Q: The target is a cystatin domain-containing protein from Steinernema.

Target sequence: MKTLCPLLCLLLTVASAQLPGGWVDADPYSKVIQDIAWKSVEVVNERHQNENFYLVPMEVREAKYQIVAGVRYKLTVAYGYSDCSKQNMRPVDVGKANCPPGNCLTRVTHKILAWLKPWQNFTQITVLE

Starting binder: MRELLEWVRWLLKNPEGSEITKEMLRQLIQALENYINNGGPDSEEVEEYRSYIRELSRIYMKMLAESQ

In silico complex, binder last:
């Protein structure tokens, strides 16, 4: 094994351990993570405007957070089509209790970033990919 | 950094009303410690940051004792 490879690994390890505000694994099933996933419905469905039914979160596959001014959450979420028609409902009305998953097995994956500042009641959710 | 201190002061005013987890509080304490250790605050401000760390650490230790 070449000596350059061990040095690169060491540098990456040290940098990761010493960076303040690095990404920390979070429990995908926690209430705060699930609430963020459901709050993302509006921004995610803006990217799917030619579809008749709302995409809703089905599974949070990965969740990370970062302490900044407040908390930034980076989630990888799999979405599925619900039985909620866009002709009958506005995005603000889409929730876990009233938009269960439909029969379609298709999943759409997005990575989202949510920035929460609780002392300001600030929530900003964007789609990364 | 100023916004981070606003969050800290808000947390200290109403620690029972906050939804911060033990893990997030530990990370916040670490971020403040790192800021001091990297020479971020002016010499006049360092004690203010240390005071915040002490108060947050008391809350953290209380949360540890109550959860386990």
């Amino acid at each position: 094994m070449k000596t350059l490879c061990p040095l690169l690994c060491l540098l990456l390890t040290v940098a990761s351990a010493q960076l303040p505000g690095g990404w920390v694994d979070a429990d995908p099933y926690s209430k705060v993570i699930q609430d963020i996933a459901w709050k993302s419905v509006e921004v995610v469905n803006e990217r799917h405007q030619n579809e008749n039914f709302y995409l809703v979160p089905m599974e949070v596959r990965e969740a990370k957070y970062q302490i900044v001014a407040g908390v930034r959450y980076k989630l990888t979420v799999a979405y599925g089509y619900s039985d909620c028609s866009k002709q009958n409902m506005r995005p603000v009305d889409v929730g876990k209790a009233n938009c269960p998953p439909g029969n379609c097995l298709t999943r759409v994956t997005h990575k989202i970033l949510a920035w929460l500042k609780p002392w300001q009641n600030f929530t900003q959710i964007t789609v990364l990919e | 950094m100023r916004e981070l201190l606003e969050w800290v002061r808000w947390l200290l005013k109403n620690p029972e009303g906050s939804e911060i987890t033990k893990e997030m509080l530990r990370q916040l304490i670490q971020a403040l410690e790192n800021y001091i250790n990297n020479g971020g605050p002016d010499s006049e401000e360092v004690e203010e940051y240390r005071s915040y760390i002490r108060e947050l650490s008391r809350i953290y230790m209380k949360m540890l004792a109550e959860s386990q």

A: All structures and changes in binding discussed here are computed predictions, not laboratory measurements.

Q: What does A31I do? The binder's A31, in helix 2, has no stable contact with the target.

A: It is expected to help, and this variant becomes the current lead. I31 rests against target I67, probably because the larger hydrophobic side chain spans a gap that alanine cannot. Binder M24 also gains target V71 and Q27 forms a hydrogen bond to target Y65, while L28 lets go of I67.

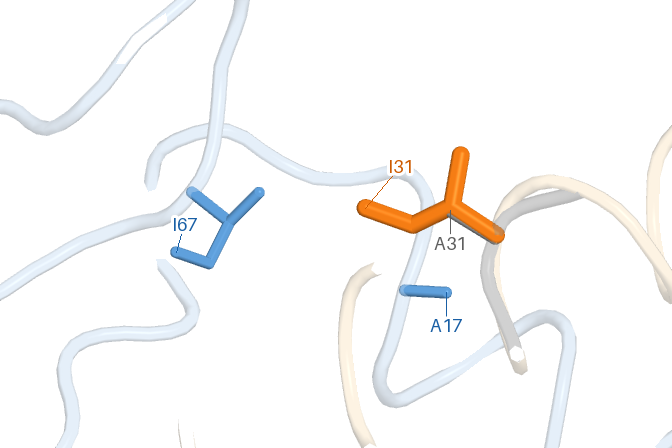
A31I beside target A17 and I67, with the old binder laid onto the new pose; close-ups show old side chains gray, new ones orange and target residues blue. Dashes in these pictures mark polar contacts in a single prediction; the description keeps to bonds found in a majority of the models.

Q: What about E19F, at a binder loop residue that only grazes target V32?

A: This edit is expected to hurt and is dropped. F19 finds no lasting partner, so it may simply trade a well-solvated charge for an exposed greasy ring.

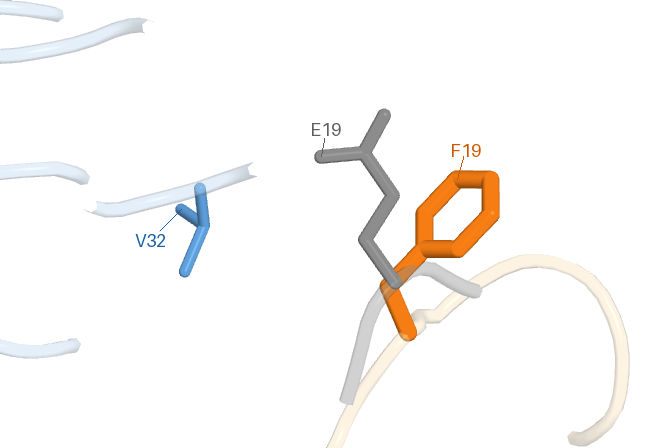
E19F near target V32.

Q: And M1S+W7F+Q30E+N38Q? Of these, only W7 in helix 1 engages the target, lying against I67, G70, V71 and W119.

A: The set is expected to hurt, so the current lead stays. F7 keeps G70 and W119 but loses I67 and V71. E30 picks up target P20, while S1 and Q38 remain unengaged. Binder M24 also loses V71, and Q27 loses I67. The smaller ring may underfill the hydrophobic patch, though the other edits could contribute.

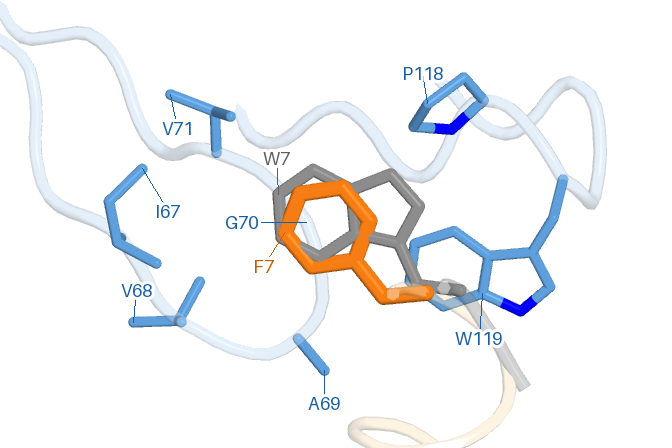
W7F among target I67, V68, A69, G70, V71, P118 and W119.

Q: How does W7F+M24E+I31A+E55R fare? W7 covers that patch, M24 meets target Y65, I67, V71 and Y73, I31 touches I67, and E55 has no regular partner.

A: It is expected to hurt badly and is discarded. The model cannot place the binder reliably, so there are no new contacts to read. Shrinking two hydrophobic side chains while putting a charge against a largely nonpolar surface is a plausible cause.

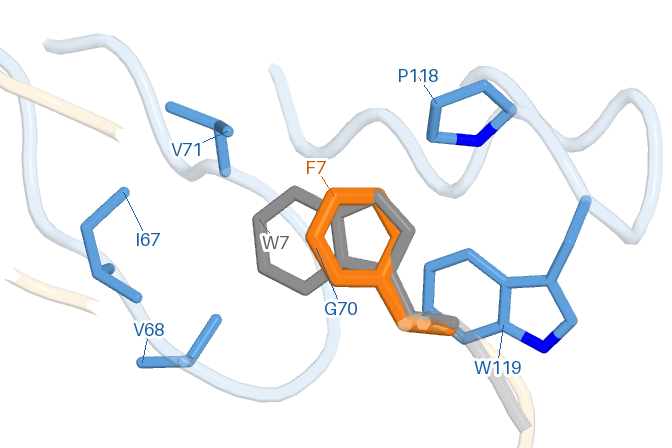
W7F laid onto the earlier pose, with target I67, V71 and W119 nearby.

Q: Take L4I+E6K+M24Y+Q30M. L4 brushes target V68 and A69, E6 leans on and hydrogen-bonds to target W119, M24 sits among Y65, I67, V71 and Y73, and Q30 is free.

A: Together they are expected to hurt severely, and none is kept. No dependable complex emerges. Lysine cannot accept a hydrogen bond as glutamate can, and a rigid tyrosine may not fit where flexible methionine does, but neither effect is isolated.

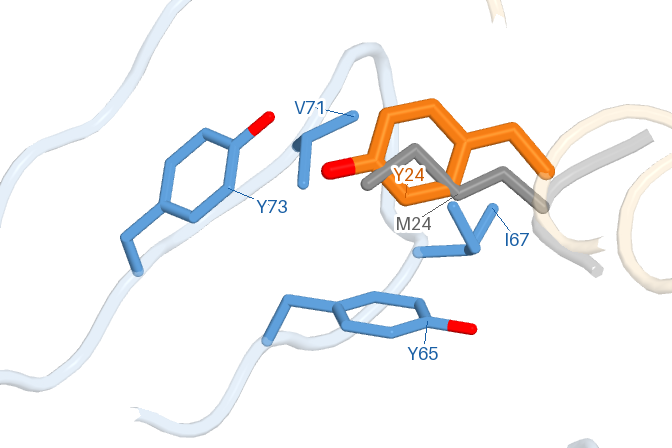
M24Y laid onto the earlier pose, facing target Y65, I67, V71 and Y73.

Q: What happens with W7T+W10Y+M24I+Q27W? W7 and M24 have their hydrophobic contacts, W10 lies on target P118 and W119, and Q27 touches Y65 and I67, hydrogen-bonding to the former.

A: This variant is expected to hurt greatly and is set aside. Its placement is uncertain. All four edits alter interface residues, and threonine in particular seems too small to replace an indole ring.

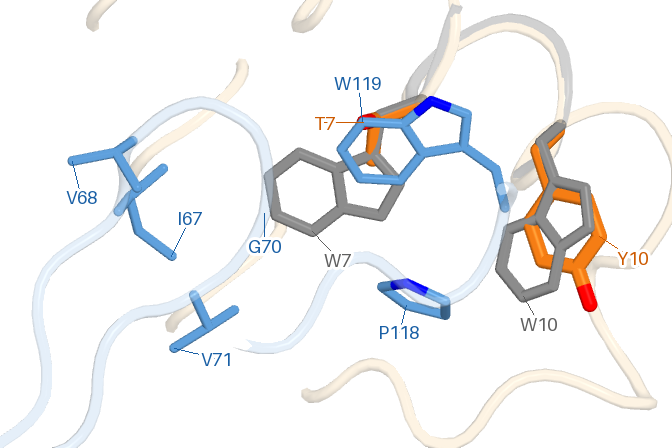
W7T+W10Y laid onto the earlier pose, near target I67, V71, P118 and W119.

Q: And W7F+I31A+N38Q+R50Q? W7 and I31 both touch target I67, while N38 and R50 hold no steady contact.

A: The combination is expected to hurt a great deal, leaving the current lead unchanged. No trustworthy binding mode appears. The variant with W7F that retained I31 still had one, which suggests that trimming both side chains removes too much cover from I67, although the accompanying edits differ.

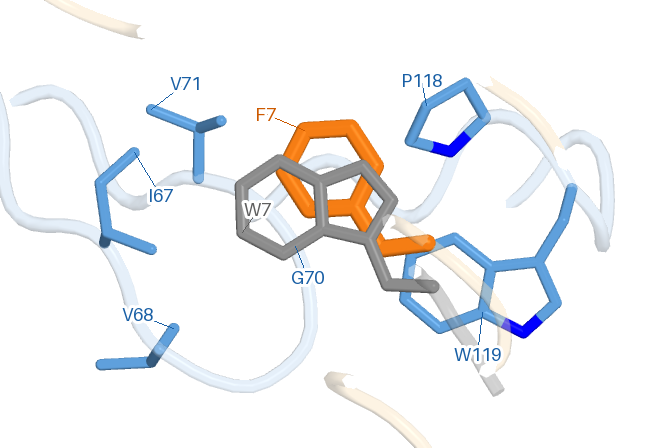
W7F with target I67, G70, V71 and W119 around it.

Q: What does Q27E do alone? The binder's Q27 hydrogen-bonds to target Y65 and nestles against Y65 and I67.

A: It is expected to make little difference and is not adopted. E27 preserves all those contacts, and binder I31 adds target P20. Glutamate has nearly the same shape as glutamine and can also accept a hydrogen bond from tyrosine, which probably explains the tolerance.

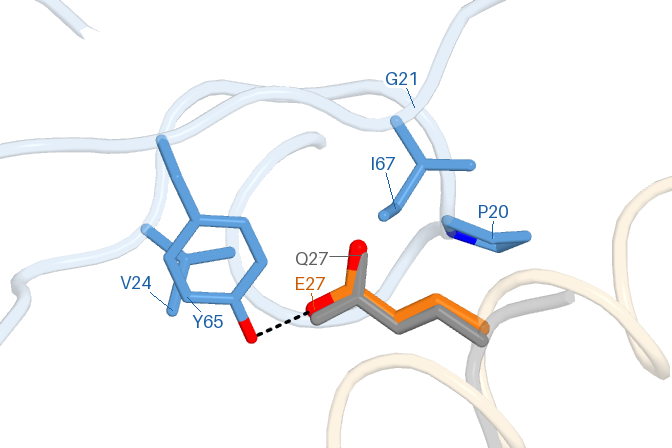
Q27E near target P20, V24, Y65 and I67.

Q: How about N34S, at a helix 2 position with no persistent target contact?

A: Predicted binding stays about level, as the current lead remains in place. S34 is equally unengaged, so this polar swap likely matters little to the interface. Binder I31 again reaches target P20, without evident benefit.

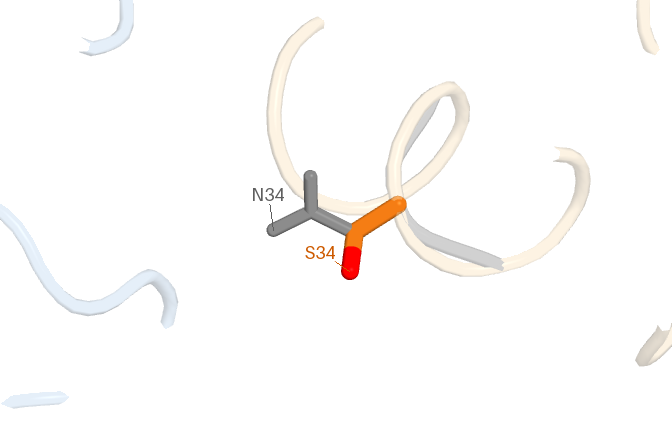
N34S, with the old binder laid onto the new pose and no target residue close enough to draw.

Q: What about W7M by itself, replacing the ring that touches target I67, G70, V71 and W119?

A: It is expected to hurt sharply and is rejected. The model no longer settles on a binding position, and this time a single edit is responsible. Hydrophobicity alone is apparently insufficient: the site seems to need tryptophan's broad, flat surface.

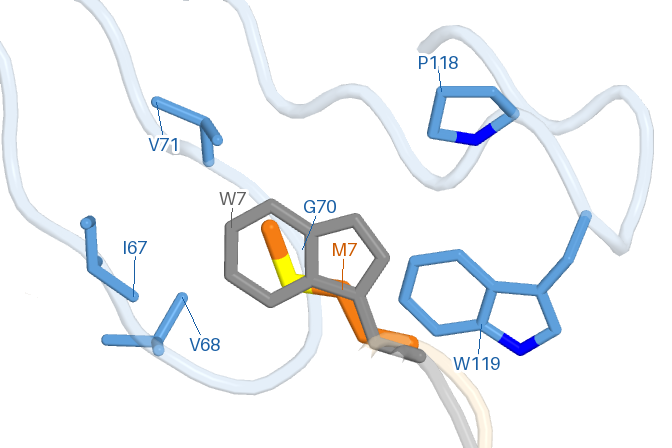
W7M amid target I67, G70, V71, P118 and W119.

Q: And Q30S? The binder's Q30 has no consistent partner on the target.

A: The edit is expected to be roughly neutral and is not carried forward. S30 touches target P20, but such a small contact probably buries too little surface to matter.

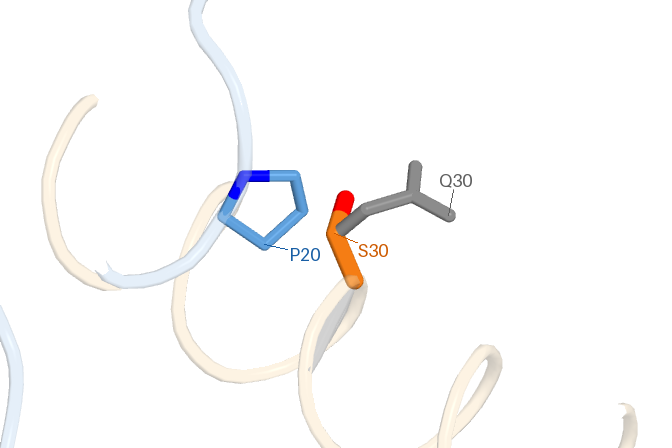
Q30S beside target P20, with the old binder laid onto the new pose.

Q: Consider E3S+E19I+E23A+Q27E. E3 touches target A69, forms a salt bridge with K117 and hydrogen-bonds to Q120. E19 and E23 skim V32 and Y65 respectively, and Q27 contacts Y65 and I67.

A: These are expected to hurt heavily, so the current lead stands. No reliable arrangement is found. Since Q27E is tolerated alone, suspicion falls on the others, especially E3S, as serine is short and uncharged and cannot replace the salt bridge.

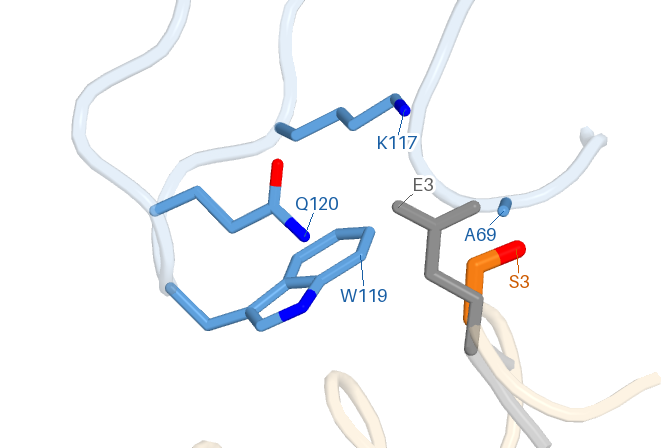
E3S laid onto the earlier pose, near target A69, K117, W119 and Q120.

Q: What comes of L4Y+P15W+Q27E+N37D? L4 lightly touches target V68 and A69, Q27 holds Y65 and I67, and P15 and N37 have no fixed partners.

A: This set is expected to help, and all four edits join A31I in the current lead. Y4 settles against V68 and A69 and hydrogen-bonds to the V68 backbone. E27 keeps glutamine's contacts, while W15 and D37 stay unengaged. Binder W7 also gains A69, and E19 now rests on target V32. Fuller coverage of the V68 loop by tyrosine is a likely contributor, but no variant tests L4Y alone.

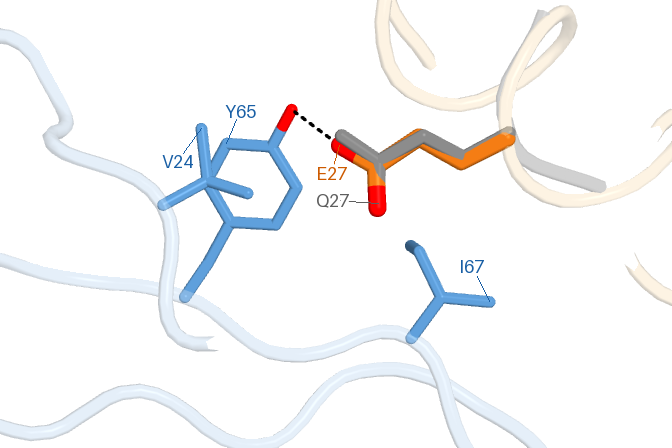
Q27E beside target V24, Y65 and I67.

Q: And Y4V+E6R+M24L+E27A? Y4, E6 and E27 hydrogen-bond to target V68, W119 and Y65 respectively, and M24 contacts Y65, I67, V71 and Y73.

A: The variant is expected to hurt substantially and goes no further. Its docking is unresolved. Valine and alanine side chains cannot make hydrogen bonds, and arginine reverses the charge beside W119, so the loss cannot be pinned on the milder M24L.

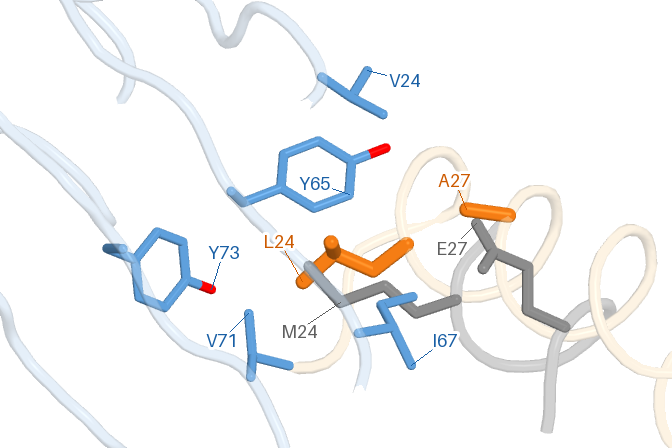
M24L+E27A near target V24, Y65, I67, V71 and Y73.

Q: What about E6D+E19P+M24R+E27I? E6 engages target W119, E19 touches V32, M24 occupies the patch by Y73, and E27 holds Y65 and I67.

A: They are expected to hurt markedly, and the current lead is retained. The model offers no credible complex. Arginine would bring a charge into a hydrophobic site, isoleucine cannot hydrogen-bond to Y65, aspartate may fall short of W119, and proline could reshape the loop. Any of these might contribute.

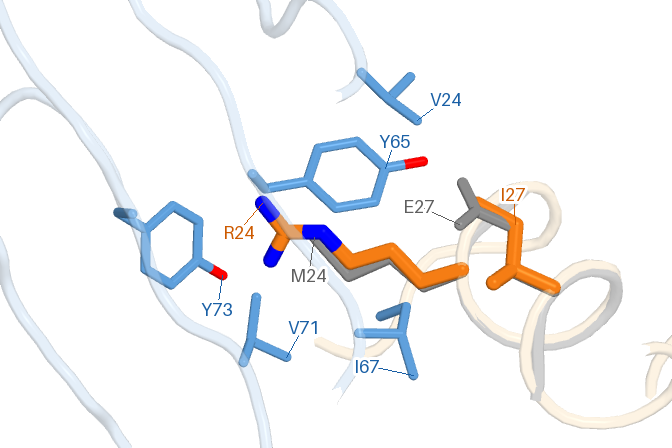
M24R+E27I laid onto the earlier pose, near target Y65, I67, V71 and Y73.

Q: How does E19F+K22A+R50K+M61L do? E19 rests on target V32, and the other three have no sustained target contact.

A: It is expected to help and becomes the current lead. F19 lies against target V32, V71 and P118, while A22, K50 and L61 remain unengaged. Binder E3 trades A69 for W119 and L28 regains I67, but Y4 loses its backbone hydrogen bond and M24 loses V71.

E19F alone is unfavorable in the earlier design, where the ring finds no partner. The intervening or accompanying edits may position the loop so that phenylalanine can reach this hydrophobic patch, though the contacts do not reveal which.

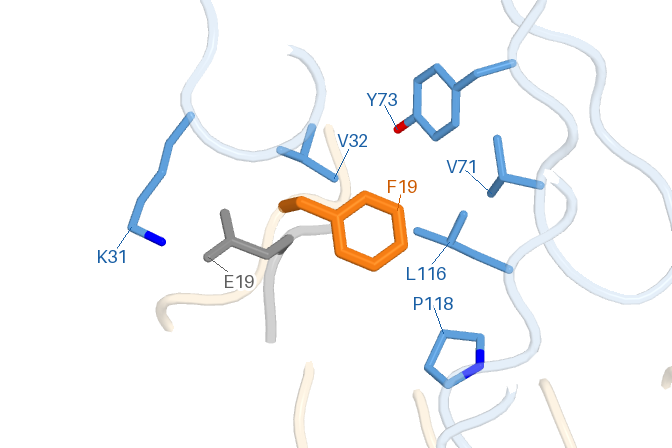
E19F among target K31, V32, V71, Y73, L116 and P118.

Q: Which design is best overall?

A: That last variant, which carries L4Y+P15W+E19F+K22A+Q27E+A31I+N37D+R50K+M61L. It is predicted to bind far better than the starting binder, with a confidently modelled interface.

Final sequence: MREYLEWVRWLLKNWEGSFITAEMLRELIQILENYIDNGGPDSEEVEEYKSYIRELSRIYLKMLAESQ

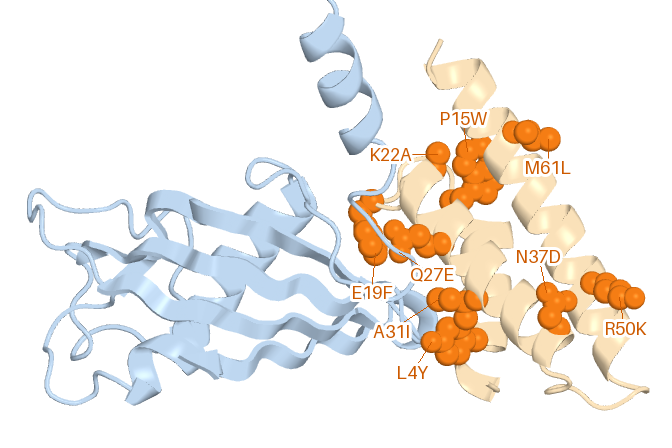
The whole final complex, with the target pale blue, the binder pale orange and side chains that differ from the start as orange spheres.

Q: What does this target want from a binder?

A: The predictions favor broad hydrophobic coverage bordered by polar contacts. In helix 1, tryptophan at binder position 7 has the clearest support, covering target A69, G70, V71, P118 and W119 in the final design. Binder W10 adds to the cover on P118 and W119, and Y4 lies along V68 and A69.

In helix 2, the predictions favor isoleucine over alanine at position 31, joining L28 against target I67. M24 fits among target Y65, I67 and Y73. Every variant replacing it fares badly, though always with other edits. Phenylalanine at loop position 19 seems useful only when it can reach target V32, V71 and P118.

Among the polar contacts, the favored designs keep binder E3 for target K117 and Q120, E6 for W119, and glutamine or glutamate at position 27 for Y65. Small polar swaps at positions 30 and 34 appear to matter little. The predictions argue against shrinking W7 and, less directly, against putting a charge at position 24, stripping away these polar contacts or leaving an aromatic ring at position 19 with nothing to touch.